# Designing a minibinder against a bacterial cysteine methyltransferase

Target sequence: MSFFKEVYRVVKKIPKGKVLSYGQVAAMLGNPRAARQVGWALNGLQKSEKGMTETPWWRVVNKVGYLSIRGDDPTVKFLQRELLEKEGIKVSEEMVVDMDVYGWRQ

Starting minibinder: QKKKRKEDAKYIKRMYKRYQKRRKKKGKKKKTAEDRYIDFLLSQFLIVAKSGKNDDVYEVLFSLLKRRLS

The predicted pose of the binder on its target:
Amino acid sequence: MSFFKEVYRVVKKIPKGKVLSYGQVAAMLGNPRAARQVGWALNGLQKSEKGMTETPWWRVVNKVGYLSIRGDDPTVKFLQRELLEKEGIKVSEEMVVDMDVYGWRQ
Amino acid sequence: QKKKRKEDAKYIKRMYKRYQKRRKKKGKKKKTAEDRYIDFLLSQFLIVAKSGKNDDVYEVLFSLLKRRLS
């Protein structure tokens, strides 16, 4: 199974209303140093059918809770905020989620 | 529920056509970052609408498109 598909498998497990960091996803895959590669896998979902129907890429944030996802359009983080807020996750004006409240502890 | 999503998709497609016409009347030849983001949202909205899945994502995309295309 490719690394990207392994990332998608882990991200699919994140429950509605919870988040993980890129590093936490990488650690769950047995490669805690691969946070950047996790980010690359999730950027690939922004333009894919599976990203909106199967794999909740918006539930992944950085280690301090900042909405750091990148893409061709810098407004994609605003879509991420809207999706998180729809799930009941509070996002601050600084684009930060409280990881103590919303972090998934599996 | 599929009937509602089909009607919503027709409505969004009409709004998108009006948005494109407004851009042409203003003499805009080149897509802006906003135009590209709207195209992205539209493509994702149509996918989710056709799937019949994920009501939360559907509602977010529909609301965003209504606001940005109006």

All structures and outcomes here are computed predictions, with no experiment behind them.

## Trial 1

Problem: If we introduce Y37L, Q44E and D56N into the starting binder, does predicted binding go down?

Solution: Yes, it drops sharply. Originally, Y37 hydrogen-bonds to the backbone of target T75 and leans on V76, Q44 meets target M52, and D56 forms a salt bridge with target K16. The variant cannot be placed reliably, and no single change can be blamed. The starting design remains the parent, the best so far.

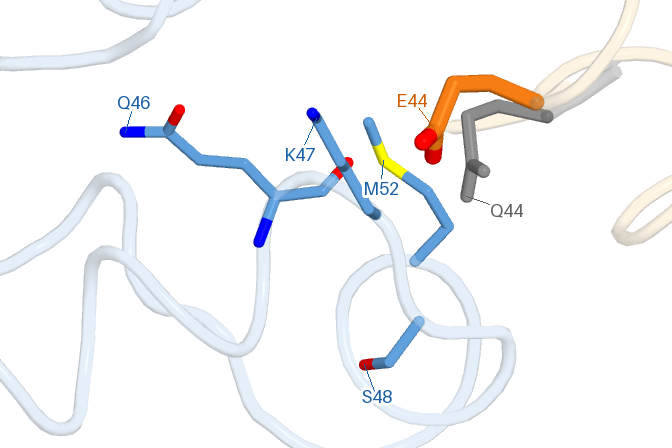
Q44E laid onto the parent's pose near target Q46, K47, S48 and M52, with the old side chain gray, the new orange and target residues blue. Only one of the repeated predictions is pictured each time, with dashes for its possible hydrogen bonds; the text follows the consensus of the predictions, so the two can differ.

## Trial 2

Problem: Do I47S, E59Y and L64W together help, hurt or leave predicted binding alone?

Solution: They hurt. Serine gives up the contact I47 had with target E49. Tyrosine still touches target K86 but lacks the charge for E59's salt bridge, and tryptophan meets target L79 instead of E82. Binder Q44 gains hydrogen bonds to the target backbone, apparently too little compensation. The parent stays.

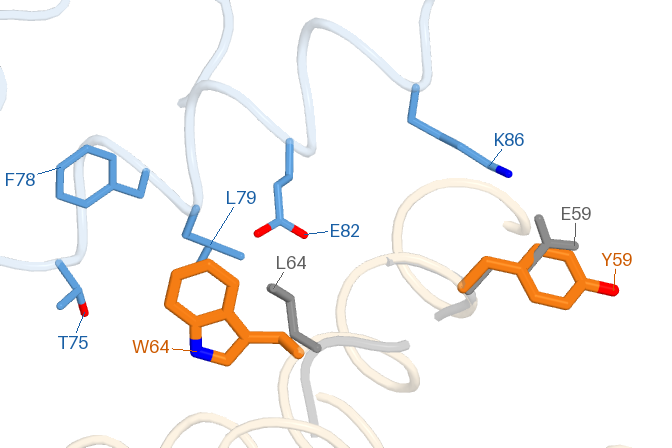
L64W and E59Y beside target F78, L79, E82 and K86.

## Trial 3

Problem: In what direction, if any, does V57I in the binder's third helix move predicted binding?

Solution: Downward. Isoleucine touches target W58 and L83 just as valine does. Elsewhere some contacts form, while binder R67 loses its salt bridge to target E82. These shifts do not clearly explain the decline. Valine is kept.

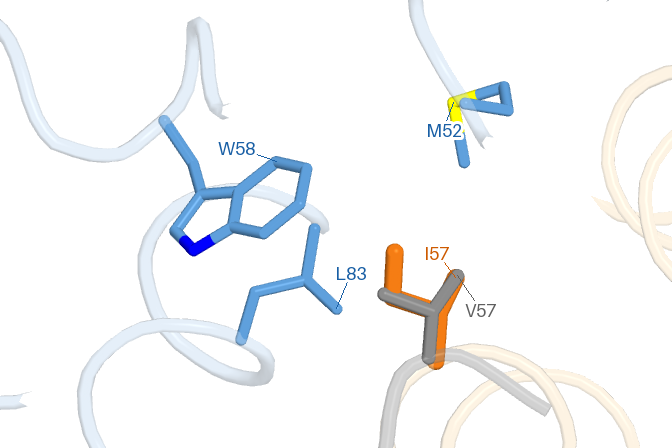
V57I among target M52, W58 and L83.

## Trial 4

Problem: Does predicted binding fall with L61W, also in the third helix?

Solution: Yes, steeply. L61 only grazes target L79, and with tryptophan the complex has no dependable modelled arrangement. A light contact need not mean spare room: the large ring may crowd the interface or the binder's own helices. Leucine stays.

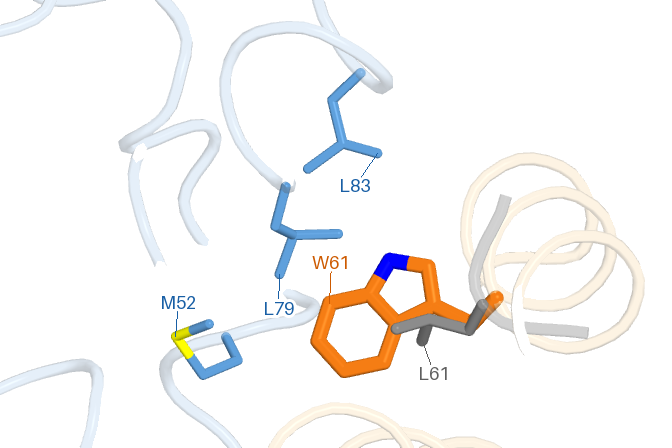
L61W near target M52, L79 and L83.

## Trial 5

Problem: How would you rate N54G, in the loop between the binder's second and third helices: helpful, harmful or neutral for predicted binding?

Solution: Helpful. Asparagine brushes target M52, T53 and W58, while glycine only skims T53. Binder Y37 gains target F78, and F40 gains D73 and V76, although some contacts with target L79 and K86 lapse. Glycine's backbone freedom may let the helices settle better. N54G joins the parent.

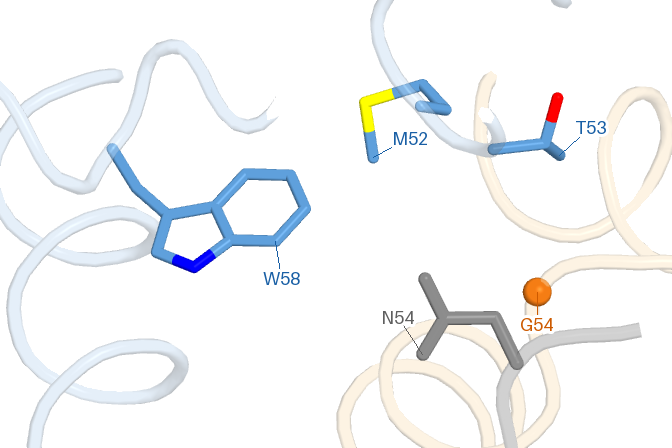
N54G beside target M52, T53 and W58.

## Trial 6

Problem: Which way, if any, does A33L in the second helix shift predicted binding?

Solution: Upward. Alanine hardly reaches target T75, whereas leucine rests against P74, T75 and F78. The longer nonpolar side chain probably covers a patch that a methyl group leaves exposed. Binder Y37 also gains target L79, and F40 and Q44 reach target K47. A33L is carried forward.

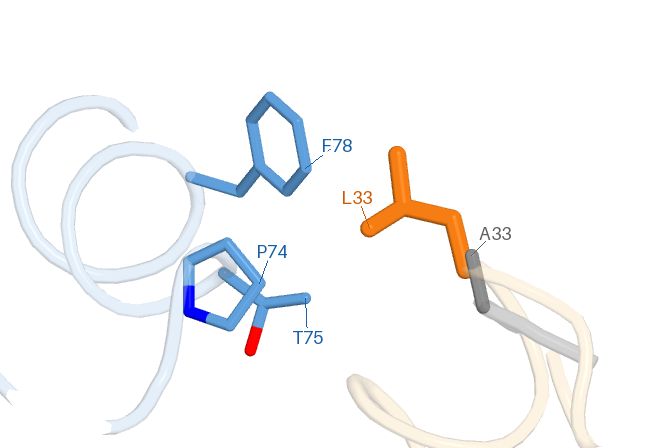
A33L next to target P74, T75 and F78.

## Trial 7

Problem: If we introduce V57Y, does predicted binding weaken?

Solution: No, it holds about steady. Tyrosine keeps valine's contacts with target M52, W58 and L83 and adds T53 and L79. Meanwhile, binder F40 and Q44 lose target K47, so gains and losses may cancel. Since tyrosine is tolerated, size alone cannot explain the isoleucine result. The parent keeps valine.

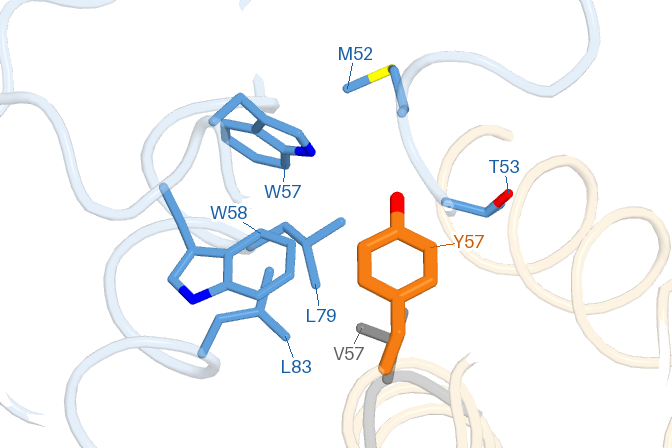
V57Y among target M52, T53, W58, L79 and L83.

## Trial 8

Problem: Is L41F in the second helix a help, a hindrance or neutral for predicted binding?

Solution: A hindrance. Leucine lightly touches target L79, while phenylalanine lies against F78. Binder L33 loses target T75 and F78, and Y37 loses L79. The ring seems to win its contact by displacing well-placed neighbors. Leucine is retained.

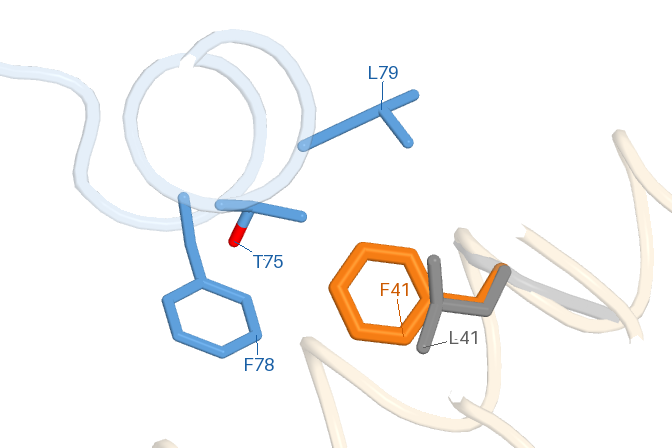
L41F near target T75, F78 and L79.

## Trial 9

Problem: Where, if anywhere, does the loop change G54Q take predicted binding?

Solution: Down. Glutamine turns a faint touch on target T53 into close contact and a hydrogen bond to its backbone. Yet binder F40 and Q44 lose target K47, and S51 loses E49. Glycine now outperforms both asparagine and glutamine, suggesting that loop shape matters more than side-chain contact here. G54 stays.

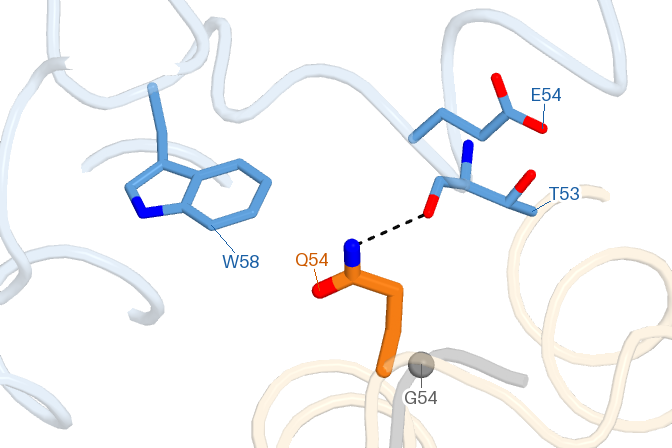
G54Q beside target T53, E54 and W58.

## Trial 10

Problem: Does I47V in the second helix lower predicted binding?

Solution: No, it is essentially unchanged. Both side chains sit against target E49, so isoleucine's extra carbon appears dispensable. With nothing gained, the parent keeps I47.

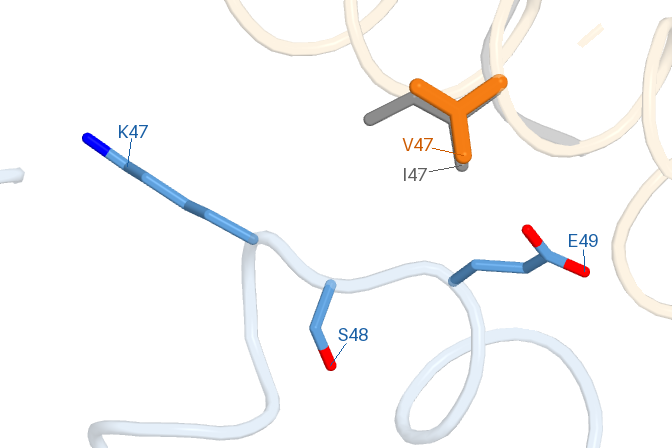
I47V next to target K47, S48 and E49.

## Trial 11

Problem: Rate F40W, in the second helix: is it predicted to help, hurt or make no difference?

Solution: It hurts badly. Phenylalanine spans target K47, D73, V76 and L79, while tryptophan holds only V76 and L79. Binder L33 loses target F78 and Y37 loses L79. The larger ring probably unseats this helix, and a salt bridge from binder E59 to target K86 does not rescue it. F40 remains.

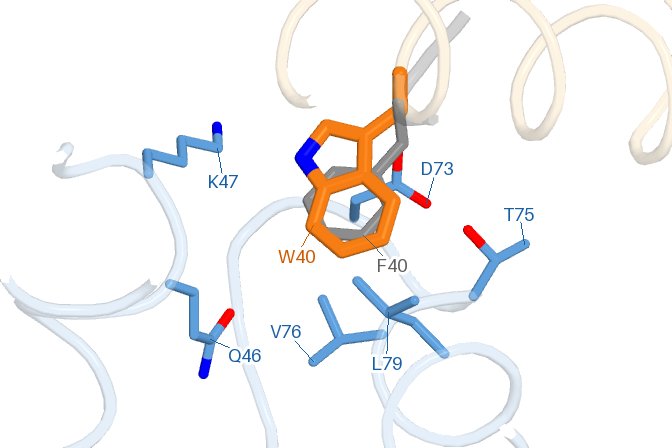
F40W among target K47, D73, V76 and L79.

## Trial 12

Problem: In what direction, if any, do Y11E, Y19D and Q44V move predicted binding?

Solution: Upward. Positions 11 and 19, in the first helix, have no lasting target contact before or after. Valine at 44 keeps target M52, a suitably nonpolar partner, and releases K47, which binder I47 picks up. The new acids might offset the binder's abundant positive charge, but the credit cannot be divided. All three changes enter the parent.

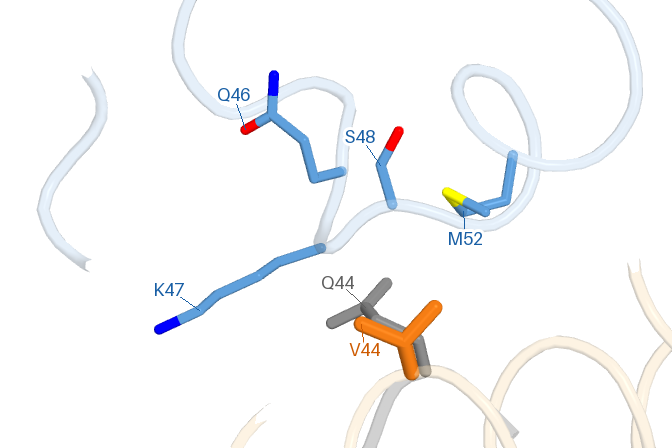
Q44V near target Q46, K47, S48 and M52.

## Trial 13

Problem: If we make D56Q in the third helix, does predicted binding drop?

Solution: No, it stays about level. The salt bridge to target K16 becomes a hydrogen bond, and binder F40 slips off target K47. A neutral polar partner seems enough for K16. The parent keeps D56.

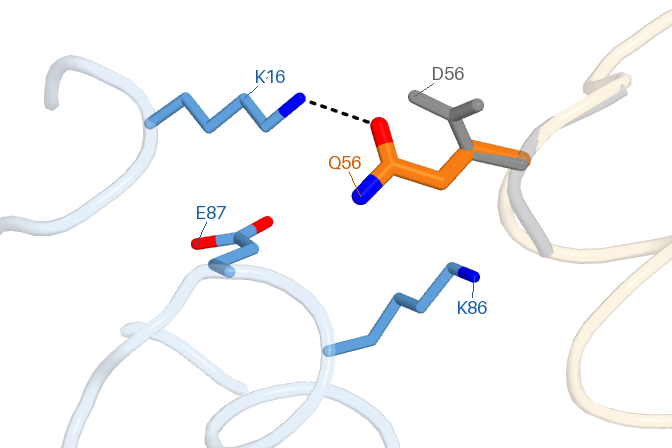
D56Q near target K16, K86 and E87.

## Trial 14

Problem: Are Y37S, L41F and V57I together good, bad or neutral for predicted binding?

Solution: Very bad. Serine retains target T75 but loses tyrosine's contacts with F78 and L79. Position 41 still meets target L79, while position 57 keeps L83 and loses W58. Removing the ring at 37 is a plausible cost, but the other changes each hurt alone in earlier parents. None is adopted.

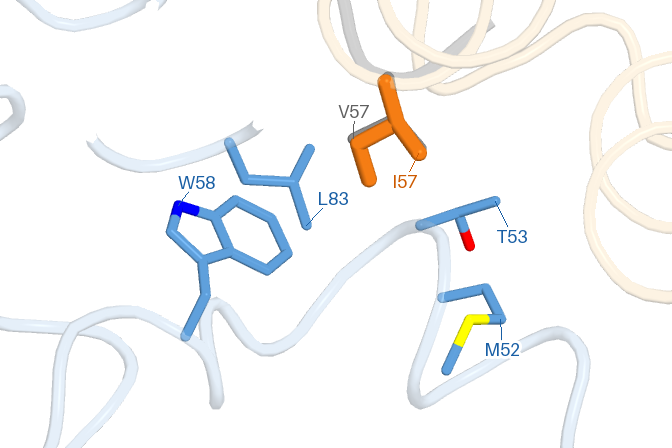
V57I among target M52, T53, W58 and L83.

## Trial 15

Problem: Which way, if any, does Y37F push predicted binding?

Solution: Neither way, to any real extent. Phenylalanine covers target T75, F78 and L79 just as tyrosine does. The ring appears to do the work, with little need for the hydroxyl. The parent is unchanged.

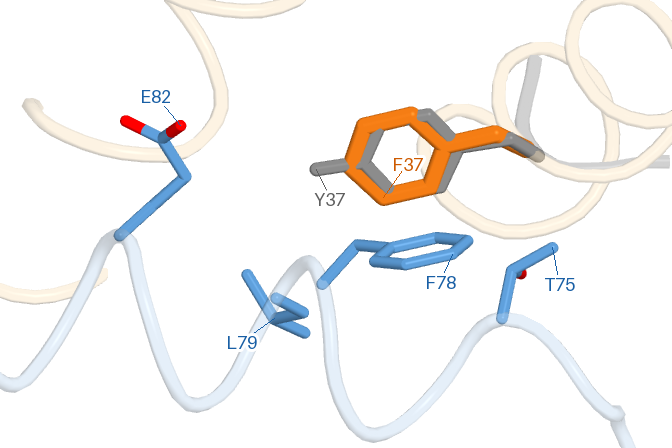
Y37F beside target T75, F78 and L79.

## Trial 16

Problem: Does predicted binding go down with Y37F, F40L and S51A together?

Solution: No, it roughly holds. Position 37 keeps its partners, and alanine at 51 meets target E49 as serine does. Leucine at 40 retains target K47, V76 and L79, exchanging Q46 and D73 for T75. Binder R36 gains a hydrogen bond to the backbone of target D72, while L33 and L61 lose contacts. In this combination, position 40 tolerates a smaller nonpolar residue. The parent stays.

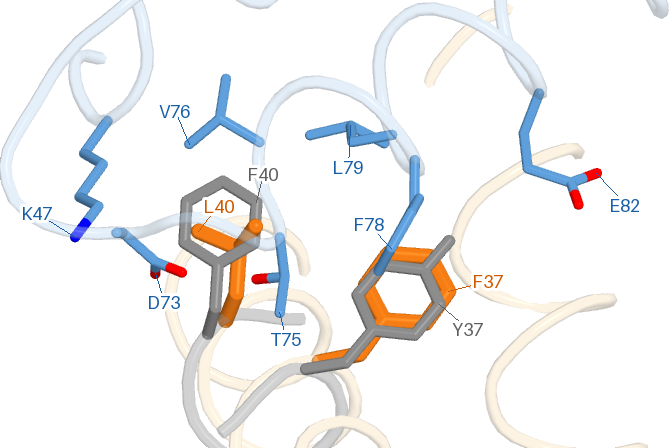
F40L and Y37F near target K47, T75, V76, F78 and L79.

## Trial 17

Problem: Does R67M, near the binder's C-terminus, help, hurt or leave predicted binding alone?

Solution: It is about neutral. Arginine's salt bridge to target E82 disappears, and methionine finds no stable partner. Charge pairs at an interface's edge often add little because water competes for them, which may apply here. R67 is kept.

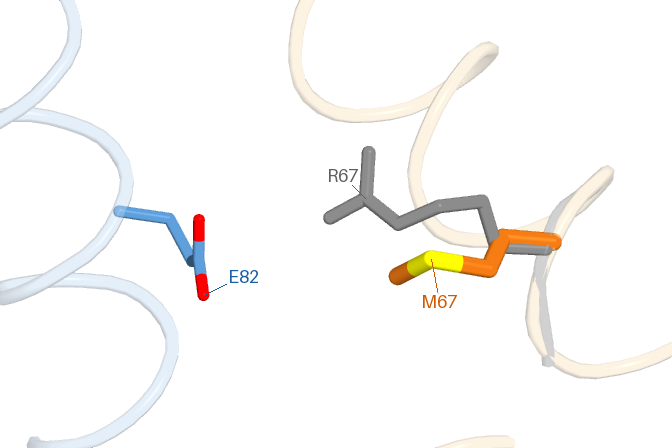
R67M near target E82.

## Trial 18

Problem: In what direction, if any, does L61F move predicted binding?

Solution: Sharply downward. Phenylalanine keeps leucine's contact with target L79 and adds M52, while binder I47 loses target K47. These contacts hardly explain so large a fall. Taken with L61W, the result suggests that aromatic bulk fits poorly here. Leucine stays.

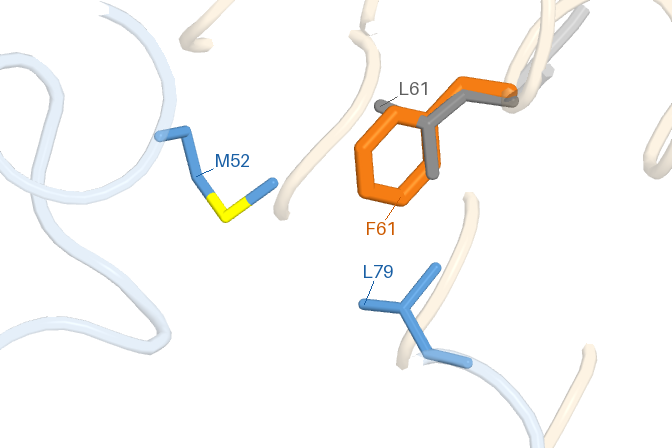
L61F beside target M52 and L79.

## What this target wants

The best design is the parent from trial 12, carrying Y11E, Y19D, A33L, Q44V and N54G. Its interface is modelled with confidence, and its predicted binding is far better than the starting design's.

Final minibinder: QKKKRKEDAKEIKRMYKRDQKRRKKKGKKKKTLEDRYIDFLLSVFLIVAKSGKGDDVYEVLFSLLKRRLS

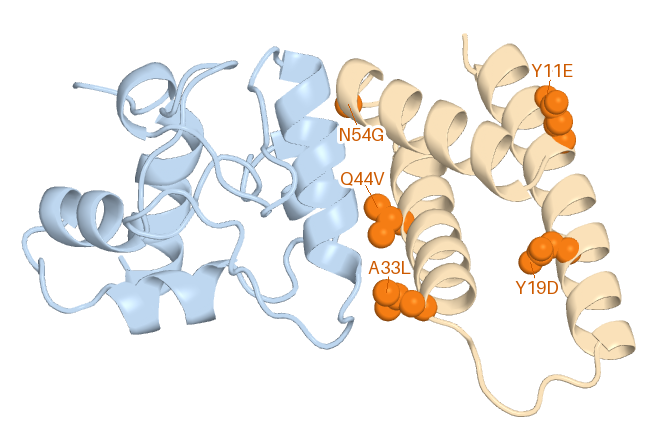
The final complex, with the target pale blue, the binder pale orange and side chains that differ from the start as orange spheres.

The predictions favor a closely fitted, largely nonpolar face on the binder's second and third helices. Against target T75, F78 and L79, they favor leucine at 33, tyrosine or phenylalanine at 37, and leucine at 41 and 61. F40 spans target K47, D73, V76 and L79, and leucine is tolerated there in combination.

Binder V44 and V48 cover target M52, while isoleucine or valine at 47 meets E49. Valine or tyrosine at 57 suits target W58 and L83, with binder V60 and L64 lying along the target helix bearing E82. Glycine is preferred at loop position 54. The salt bridges from binder D56 and R67 each appear replaceable.

The predictions argue against tryptophan at 40, phenylalanine at 41, glutamine at 54, isoleucine at 57, and either tryptophan or phenylalanine at 61. They favor added bulk where it reaches uncovered surface, as at 33, without disturbing neighboring contacts.